Side-chain changes in a nanobody against a tail assembly chaperone

The target was a tail assembly chaperone from Micrococcaceae, or possibly one domain of it: MPVSKSRKGGRSTKKQYSFVKFEFEGFNDPFELPSFEQMPIGIIEAMEKGNISKIVGWLDSAGVDKSTLDDFRELSQEEVMPFTEAWGNGQPVGLGNSES

The starting nanobody, numbered sequentially along the chain as the target is: QVQLVESGGGSVQAGGSLRLSCAASGSISNIFFVGWYRQAPGKQRELVAAIIGPDRIVYADFVKGRFTISRDNAKNTVYLQMNSLKPEDTAVYYCKAVEFDLSSGSTAYEYWGQGTQVTVSS

All structures and binding effects here are model predictions, and experiments might show something different.

1. The first variant put phenylalanine in place of the binder's Ile31 (CDR1) and leucine in place of Glu110 (CDR3). Ile31 had grazed target Met81, and Glu110 target Glu48. Our model suggested that the pair enhanced recognition, and this variant became the reference. Phe31 still only grazed Met81, while Leu110 brushed target Glu48, Lys49 and Gly50. Nearby, the binder's Phe32 gained contact with Met81 and its Lys96 formed a salt bridge with Glu48, though its Glu99 stopped packing against target Gln77. Removing an acid beside Glu48 may have relieved repulsion, but either mutation could have contributed.

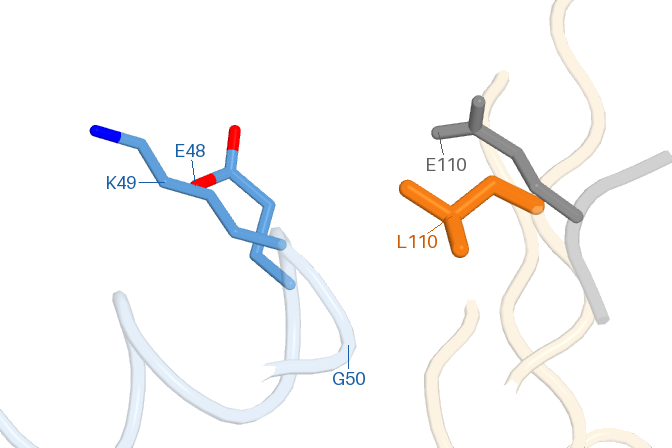
Leucine (orange) in place of the binder's Glu110 (gray), with target Glu48, Lys49 and Gly50 (blue). Each close-up shows one of several predicted models, with close polar atoms joined by dashes; the text follows the consensus of the predictions, so the two can differ.

2. Next came arginine in place of Asn30 (CDR1) and isoleucine in place of Leu102 (CDR3). Asn30 had skimmed target Gln77, Glu78 and Met81. Leu102 had nestled among target Ile52, Phe72, Arg73, Leu75 and Val80, with a backbone hydrogen bond to Leu75. The pair was expected to weaken binding and was dropped. Arg30 remained peripheral, Ile102 lost target Ile52, and the binder's Phe32 lost Met81. Isoleucine branches closer to the backbone and may have filled the pocket less well.

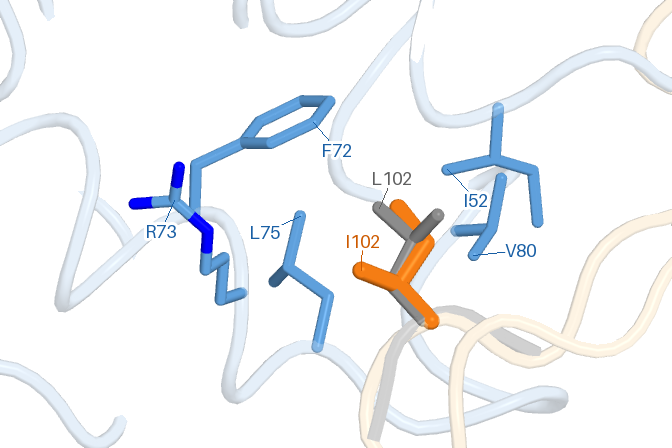
Isoleucine in place of Leu102, with target Ile52, Phe72, Arg73, Leu75 and Val80.

3. One change was made to the binder: aspartate in place of Leu110, which had lightly touched target Glu48, Lys49 and Gly50. The predicted outcome for binding was a large decline, and leucine stayed. The variant could not be placed reliably on the target. A negative charge near Glu48 was a plausible cause, in keeping with the earlier gain when Glu110 was replaced.

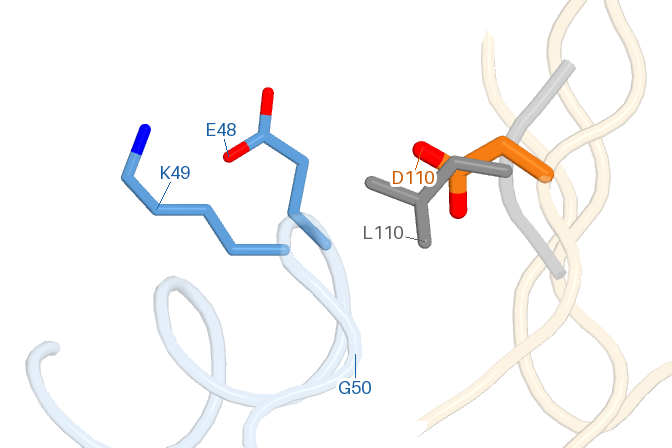
Aspartate in place of Leu110, with target Glu48, Lys49 and Gly50.

4. This variant had histidine in place of Val98 (CDR3), which had rested against target Glu48, and glutamate in place of the pocket-filling Leu102. Our model suggested that these mutations severely hindered recognition, so neither was kept. No dependable binding geometry emerged. Burying a carboxylate among hydrophobic side chains is usually costly, although the bulkier histidine might also have crowded the interface.

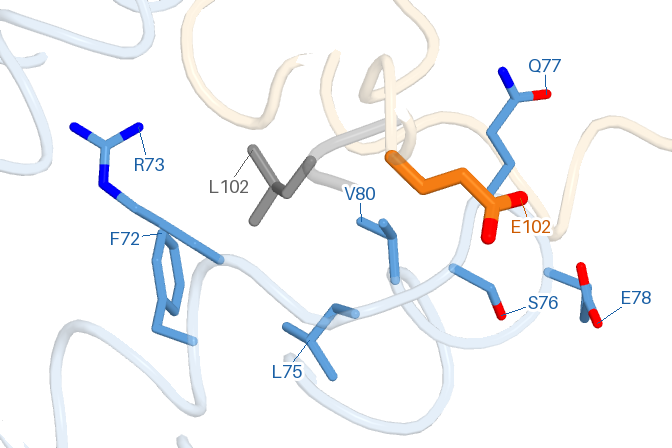
Glutamate in place of Leu102, with target residues including Phe72, Arg73, Leu75 and Val80.

5. Phenylalanine in place of Arg56 (CDR2) was combined with serine in place of Leu102, the residue beside target Phe72 and Leu75. Arg56 had lain against target Phe36, Glu37 and Met39 and hydrogen-bonded to their backbone. The combination was expected to weaken binding greatly and was set aside. The complex became uncertain. Phenylalanine cannot supply arginine's hydrogen bonds, and serine is small and polar for a greasy pocket, so either could have been responsible.

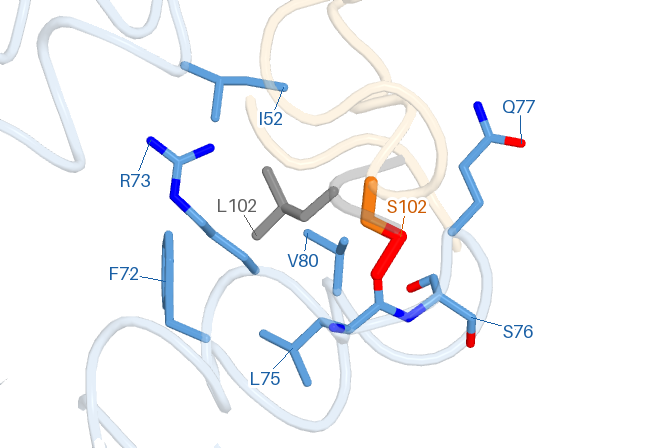
Serine in place of Leu102, with target residues including Ile52, Phe72, Leu75 and Val80.

6. Two changes were made to the binder: histidine in place of Phe33 (CDR1) and tyrosine in place of Phe100 (CDR3). Phe33 had leaned on target Glu48, and Phe100 on target Met47, Gly50, Ile52 and Ile55. The predicted outcome was a steep decline in binding, leaving the reference unchanged. There was no trustworthy arrangement to inspect. Both mutations kept a ring but added polarity, which may have been unwelcome at either site.

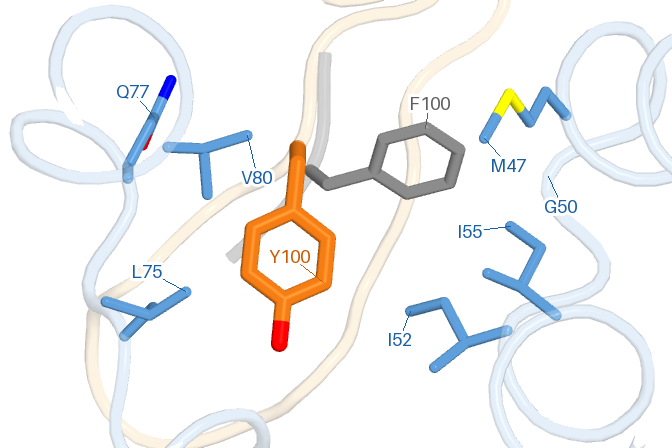
Tyrosine in place of Phe100, overlaid on the earlier design's pose, with target residues including Met47, Gly50, Ile52 and Ile55.

7. Threonine was tried in place of Phe31, which had only slight contact with target Met81. Our model suggested that this hindered recognition, and phenylalanine was retained. Thr31 grazed Met81 too, but the neighbouring binder residue Phe32 no longer packed against it. Position 31 may therefore have acted indirectly, by shaping CDR1.

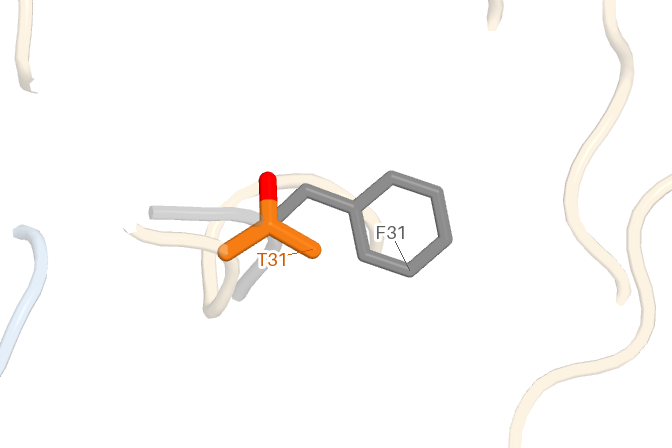
Threonine in place of Phe31, with no target residue close enough to be drawn.

8. The next variant carried arginine in place of Phe33 and serine in place of Ala108 (CDR3). The old residues had sat against target Glu48 and Gly50, respectively. Together the mutations were expected to weaken binding sharply, and both were discarded. The binder's position became unclear. Although arginine could in principle pair with Glu48, losing the flat nonpolar ring may have mattered more. The serine's share could not be separated.

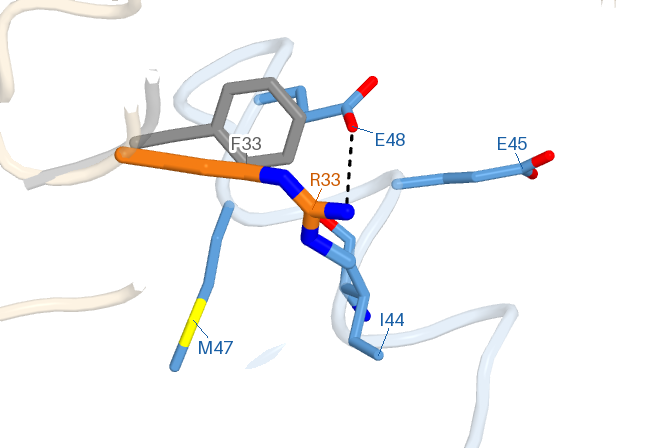
Arginine in place of Phe33, with target Ile44, Glu45, Met47 and Glu48.

9. A single change was made: tyrosine in place of Leu102, which had occupied the hollow lined by target Ile52, Phe72, Arg73, Leu75 and Val80. The predicted outcome for binding was a large decline, so Leu102 remained. No convincing complex was found. A long, rigid ring tipped with a hydroxyl probably suited neither the size nor the nonpolar lining of the pocket.

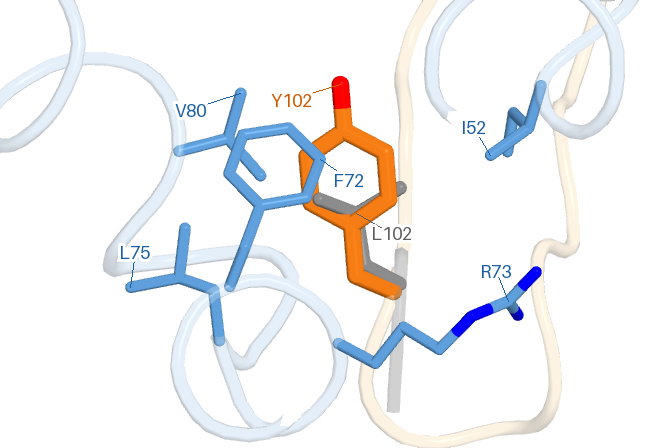
Tyrosine in place of Leu102, with target Ile52, Phe72, Arg73, Leu75 and Val80.

10. Lysine in place of Phe33 exchanged the ring beside target Glu48 for a flexible, positive side chain. Our model suggested that this strongly hindered recognition, and the reference stood. Again the binding geometry was unresolved. With no second mutation involved, the result implied that an opposite charge could not make up for the ring's packing.

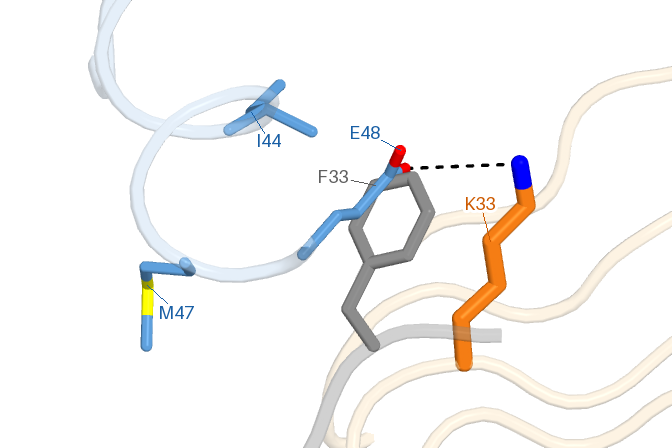
Lysine in place of Phe33, with target Ile44, Met47 and Glu48.

11. Alanine in place of Phe100 was paired with tyrosine in place of Leu110. Phe100 had covered target Met47, Gly50, Ile52 and Ile55, while Leu110 had brushed target Glu48, Lys49 and Gly50. The pair was expected to weaken binding and was not kept. Of its old partners, position 100 retained only Ile52. Tyr110 packed against Lys49 and Gly50 and hydrogen-bonded to the Lys49 backbone. The binder's Pro54 and Glu99 gained packing, but its Phe32 lost target Phe36, Met81 and Thr84, and its Asp55 approached the like-charged target Glu37. The binder may have shifted, at a cost the new contacts did not repay.

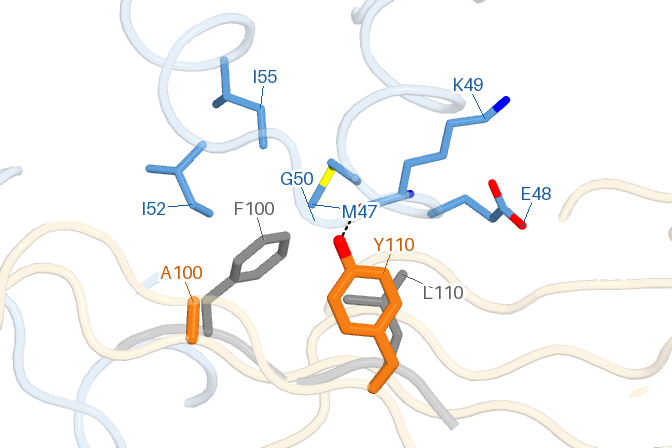
Alanine in place of Phe100 and tyrosine in place of Leu110, with target Met47, Glu48, Lys49, Gly50, Ile52 and Ile55.

12. Two changes were made to the binder: asparagine in place of Phe32 (CDR1) and leucine in place of Phe100. Phe32 had touched target Phe36, Met47, Val80, Met81 and Thr84, and Phe100 the patch formed by target Met47, Gly50, Ile52 and Ile55. The predicted outcome for binding was an improvement, and this variant became the reference. Asn32 touched only Val80, and Leu100 only Ile52. These reduced contacts did not explain the gain, and neither mutation could be credited alone.

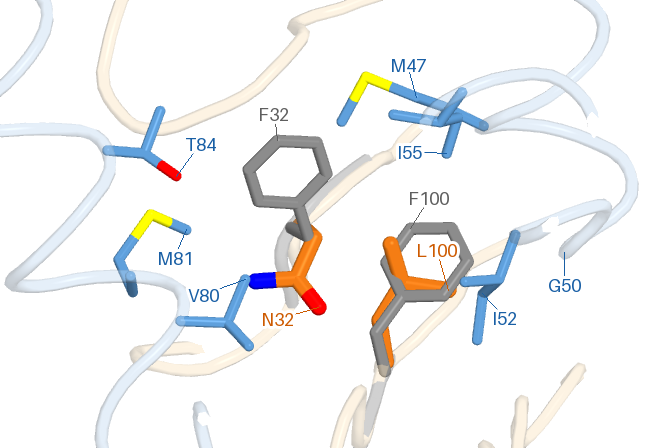
Asparagine in place of Phe32 and leucine in place of Phe100, with target residues including Met47, Ile52, Val80 and Met81.

13. This variant had asparagine in place of Leu100, which had contacted target Ile52, and isoleucine in place of Leu102, which had filled the adjoining pocket. Our model suggested that the pair badly hindered recognition, and both leucines stayed. The binder could not be positioned with confidence. Ile102 had been compatible with a defined complex in variant 2, so the polar asparagine beside a hydrophobic surface may have added to the damage.

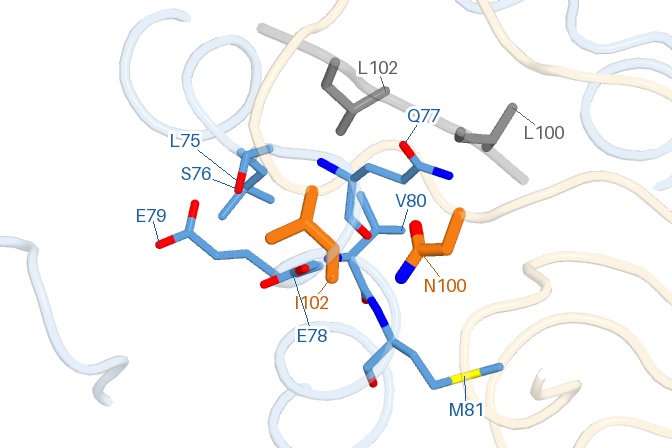
Asparagine in place of Leu100 and isoleucine in place of Leu102, overlaid on the earlier design's pose, with target residues Leu75 through Met81.

14. Lysine was introduced in place of Tyr109 (CDR3), whose ring had lain against target Gln77. This was expected to weaken binding greatly, and tyrosine was kept. No reliable complex resulted. The modest old contact hardly accounted for so large an effect, so the ring may also have supported the shape of CDR3.

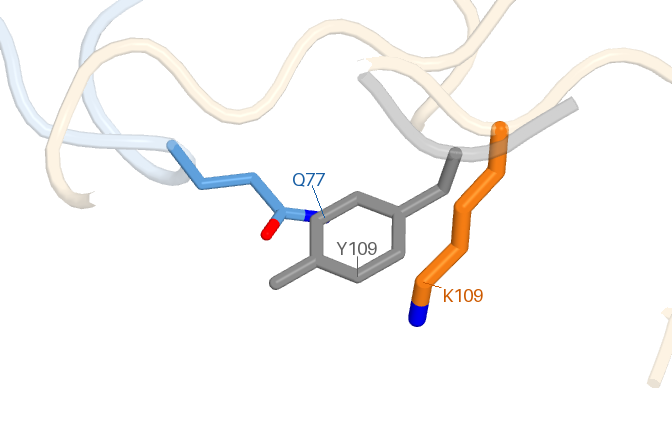
Lysine in place of Tyr109, with target Gln77.

15. One change was made: methionine in place of Phe33, the residue packed against target Glu48. The predicted outcome for binding was a large decline, and the mutation was dropped. The mode of binding was left in doubt. Since methionine is also nonpolar, the position seemed to need phenylalanine's rigid, flat shape as well as its hydrophobicity.

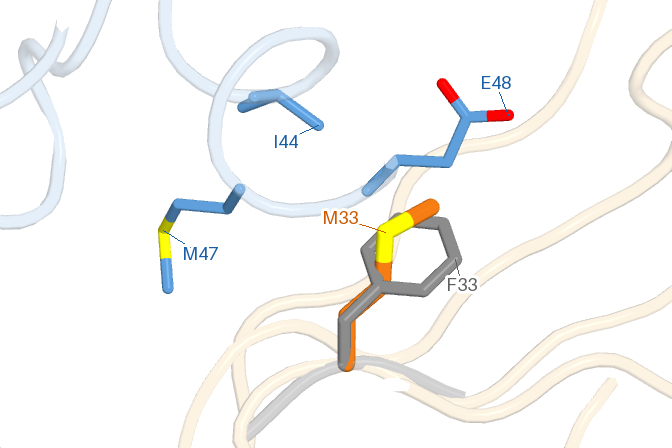
Methionine in place of Phe33, overlaid on the earlier design's pose, with target Ile44, Met47 and Glu48.

16. Serine in place of Phe33 put a small polar group where the ring had met target Glu48. Our model suggested that this severely hindered recognition, so the reference was unchanged. It gave no credible placement on the target. Like the other replacements here, serine lacked the nonpolar ring, which may have both cradled Glu48 and braced the binder's loops.

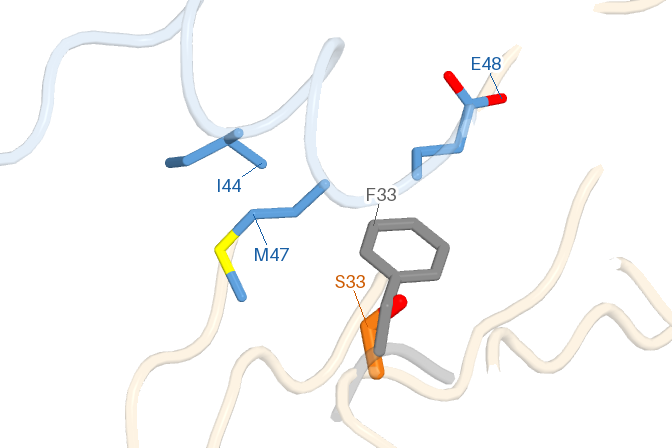
Serine in place of Phe33, overlaid on the earlier design's pose, with target Ile44, Met47 and Glu48.

17. Arginine in place of Asn30 was now tried alone, at a position that had skimmed target Gln77, Glu78 and Met81. It was expected to leave binding about as it was, and was not adopted. Arg30 packed against Gln77 but formed no salt bridge with Glu78. This edge position appeared tolerant, pointing to Ile102 as the likelier cost in variant 2, although the reference had since changed.

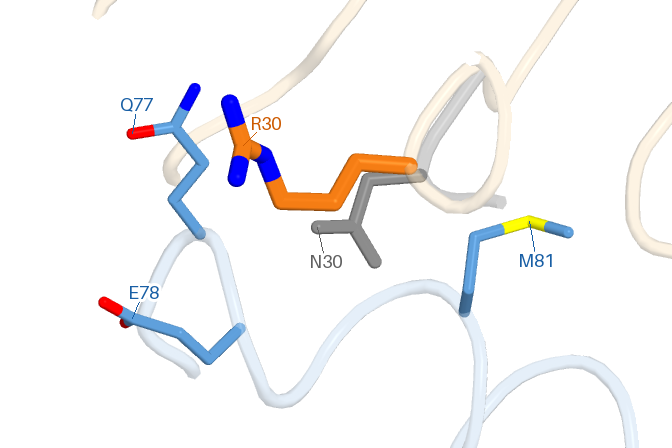
Arginine in place of Asn30, with target Gln77, Glu78 and Met81.

18. A change was made to the binder: glycine in place of Ser106 (CDR3), which had pressed against target Ile52. The predicted outcome for binding was an improvement, and this variant became the reference. Gly106 only brushed Ile52, so added contact was not the explanation. Removing the side chain may have eased crowding or let the loop turn more comfortably.

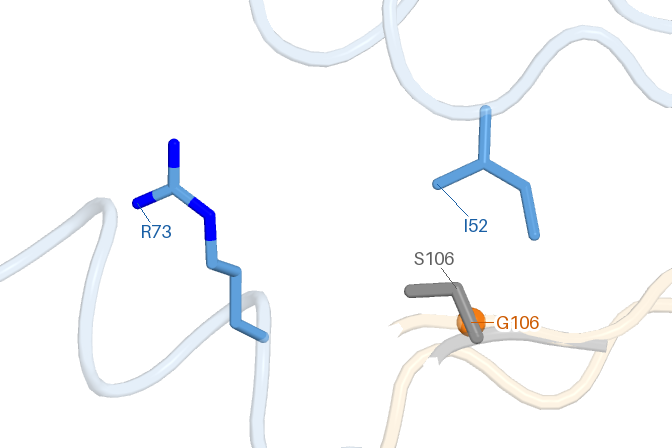
Glycine in place of Ser106, with target Ile52 and Arg73.

19. Glutamate in place of Asp101 (CDR3) was combined with tyrosine in place of Gly106. Asp101 had rested on target Ser76 and Gln77, and Gly106 had grazed target Ile52. Our model suggested that the pair strongly hindered recognition, and neither was kept. Glu101 had the same partners as before. Tyr106 reached target Ile52, Ser53, Val56 and Arg73, hydrogen-bonding to Arg73, and the binder's Ser103 gained a backbone bond to that arginine. However, Leu102 lost its packing against target Leu75 and Val80. The added bulk may have levered this leucine partly out of its pocket, though the mutations were not tested separately.

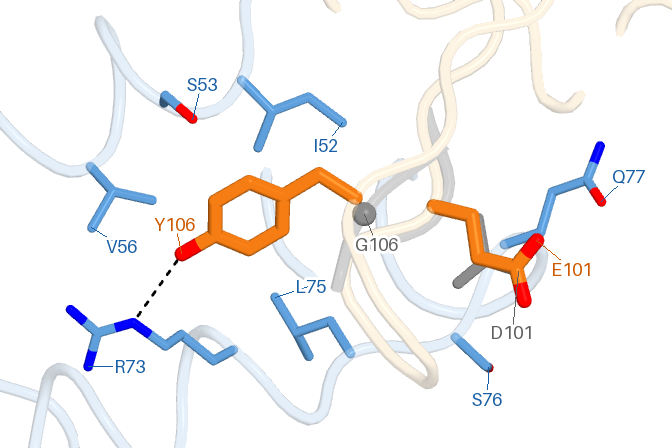
Glutamate in place of Asp101 and tyrosine in place of Gly106, with target residues including Ile52, Ser53, Val56, Arg73, Ser76 and Gln77.

The best design was variant 18, carrying Phe31, Asn32, Leu100, Gly106 and Leu110. It was predicted to bind far better than the starting nanobody, with a confidently modelled interface.

Its sequence was: QVQLVESGGGSVQAGGSLRLSCAASGSISNFNFVGWYRQAPGKQRELVAAIIGPDRIVYADFVKGRFTISRDNAKNTVYLQMNSLKPEDTAVYYCKAVELDLSSGGTAYLYWGQGTQVTVSS

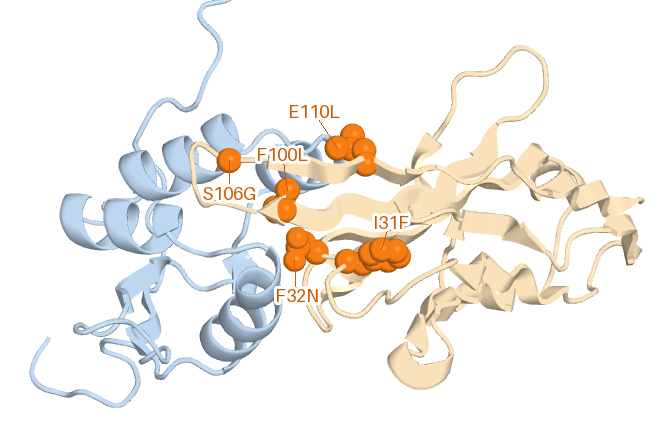
The final complex, with the target in pale blue, the binder in pale orange and the side chains that differ from the start as orange spheres.

Taken together, the predictions favored a binder that filled the pocket of target Ile52, Phe72, Arg73, Leu75 and Val80 with leucine at position 102, supported by backbone hydrogen bonds from binder residues 102 and 103 to Leu75. They favored enclosing target Glu48 with the binder's Phe33, Tyr37, Lys96 and Val98, with phenylalanine the only successful choice at 33. On the other flank, the binder's Ile52 and Pro54 covered a largely nonpolar surface including target Phe36, Ile44, Met47 and Met81, while Arg56 bonded to the backbone of target Phe36 and Met39. The preferred design also had rings at 31 and 109, glycine at 106, leucine at 110, and Asn32 together with Leu100.

The predictions argued against replacing Phe33 or Leu102, putting lysine at 109, or placing an acid at 110 near target Glu48. Less certainly, since these came in paired mutations, they argued against polarity at 100, bulk at 106 and the loss of Arg56. They favored keeping the pocket leucine well seated over adding contacts around it.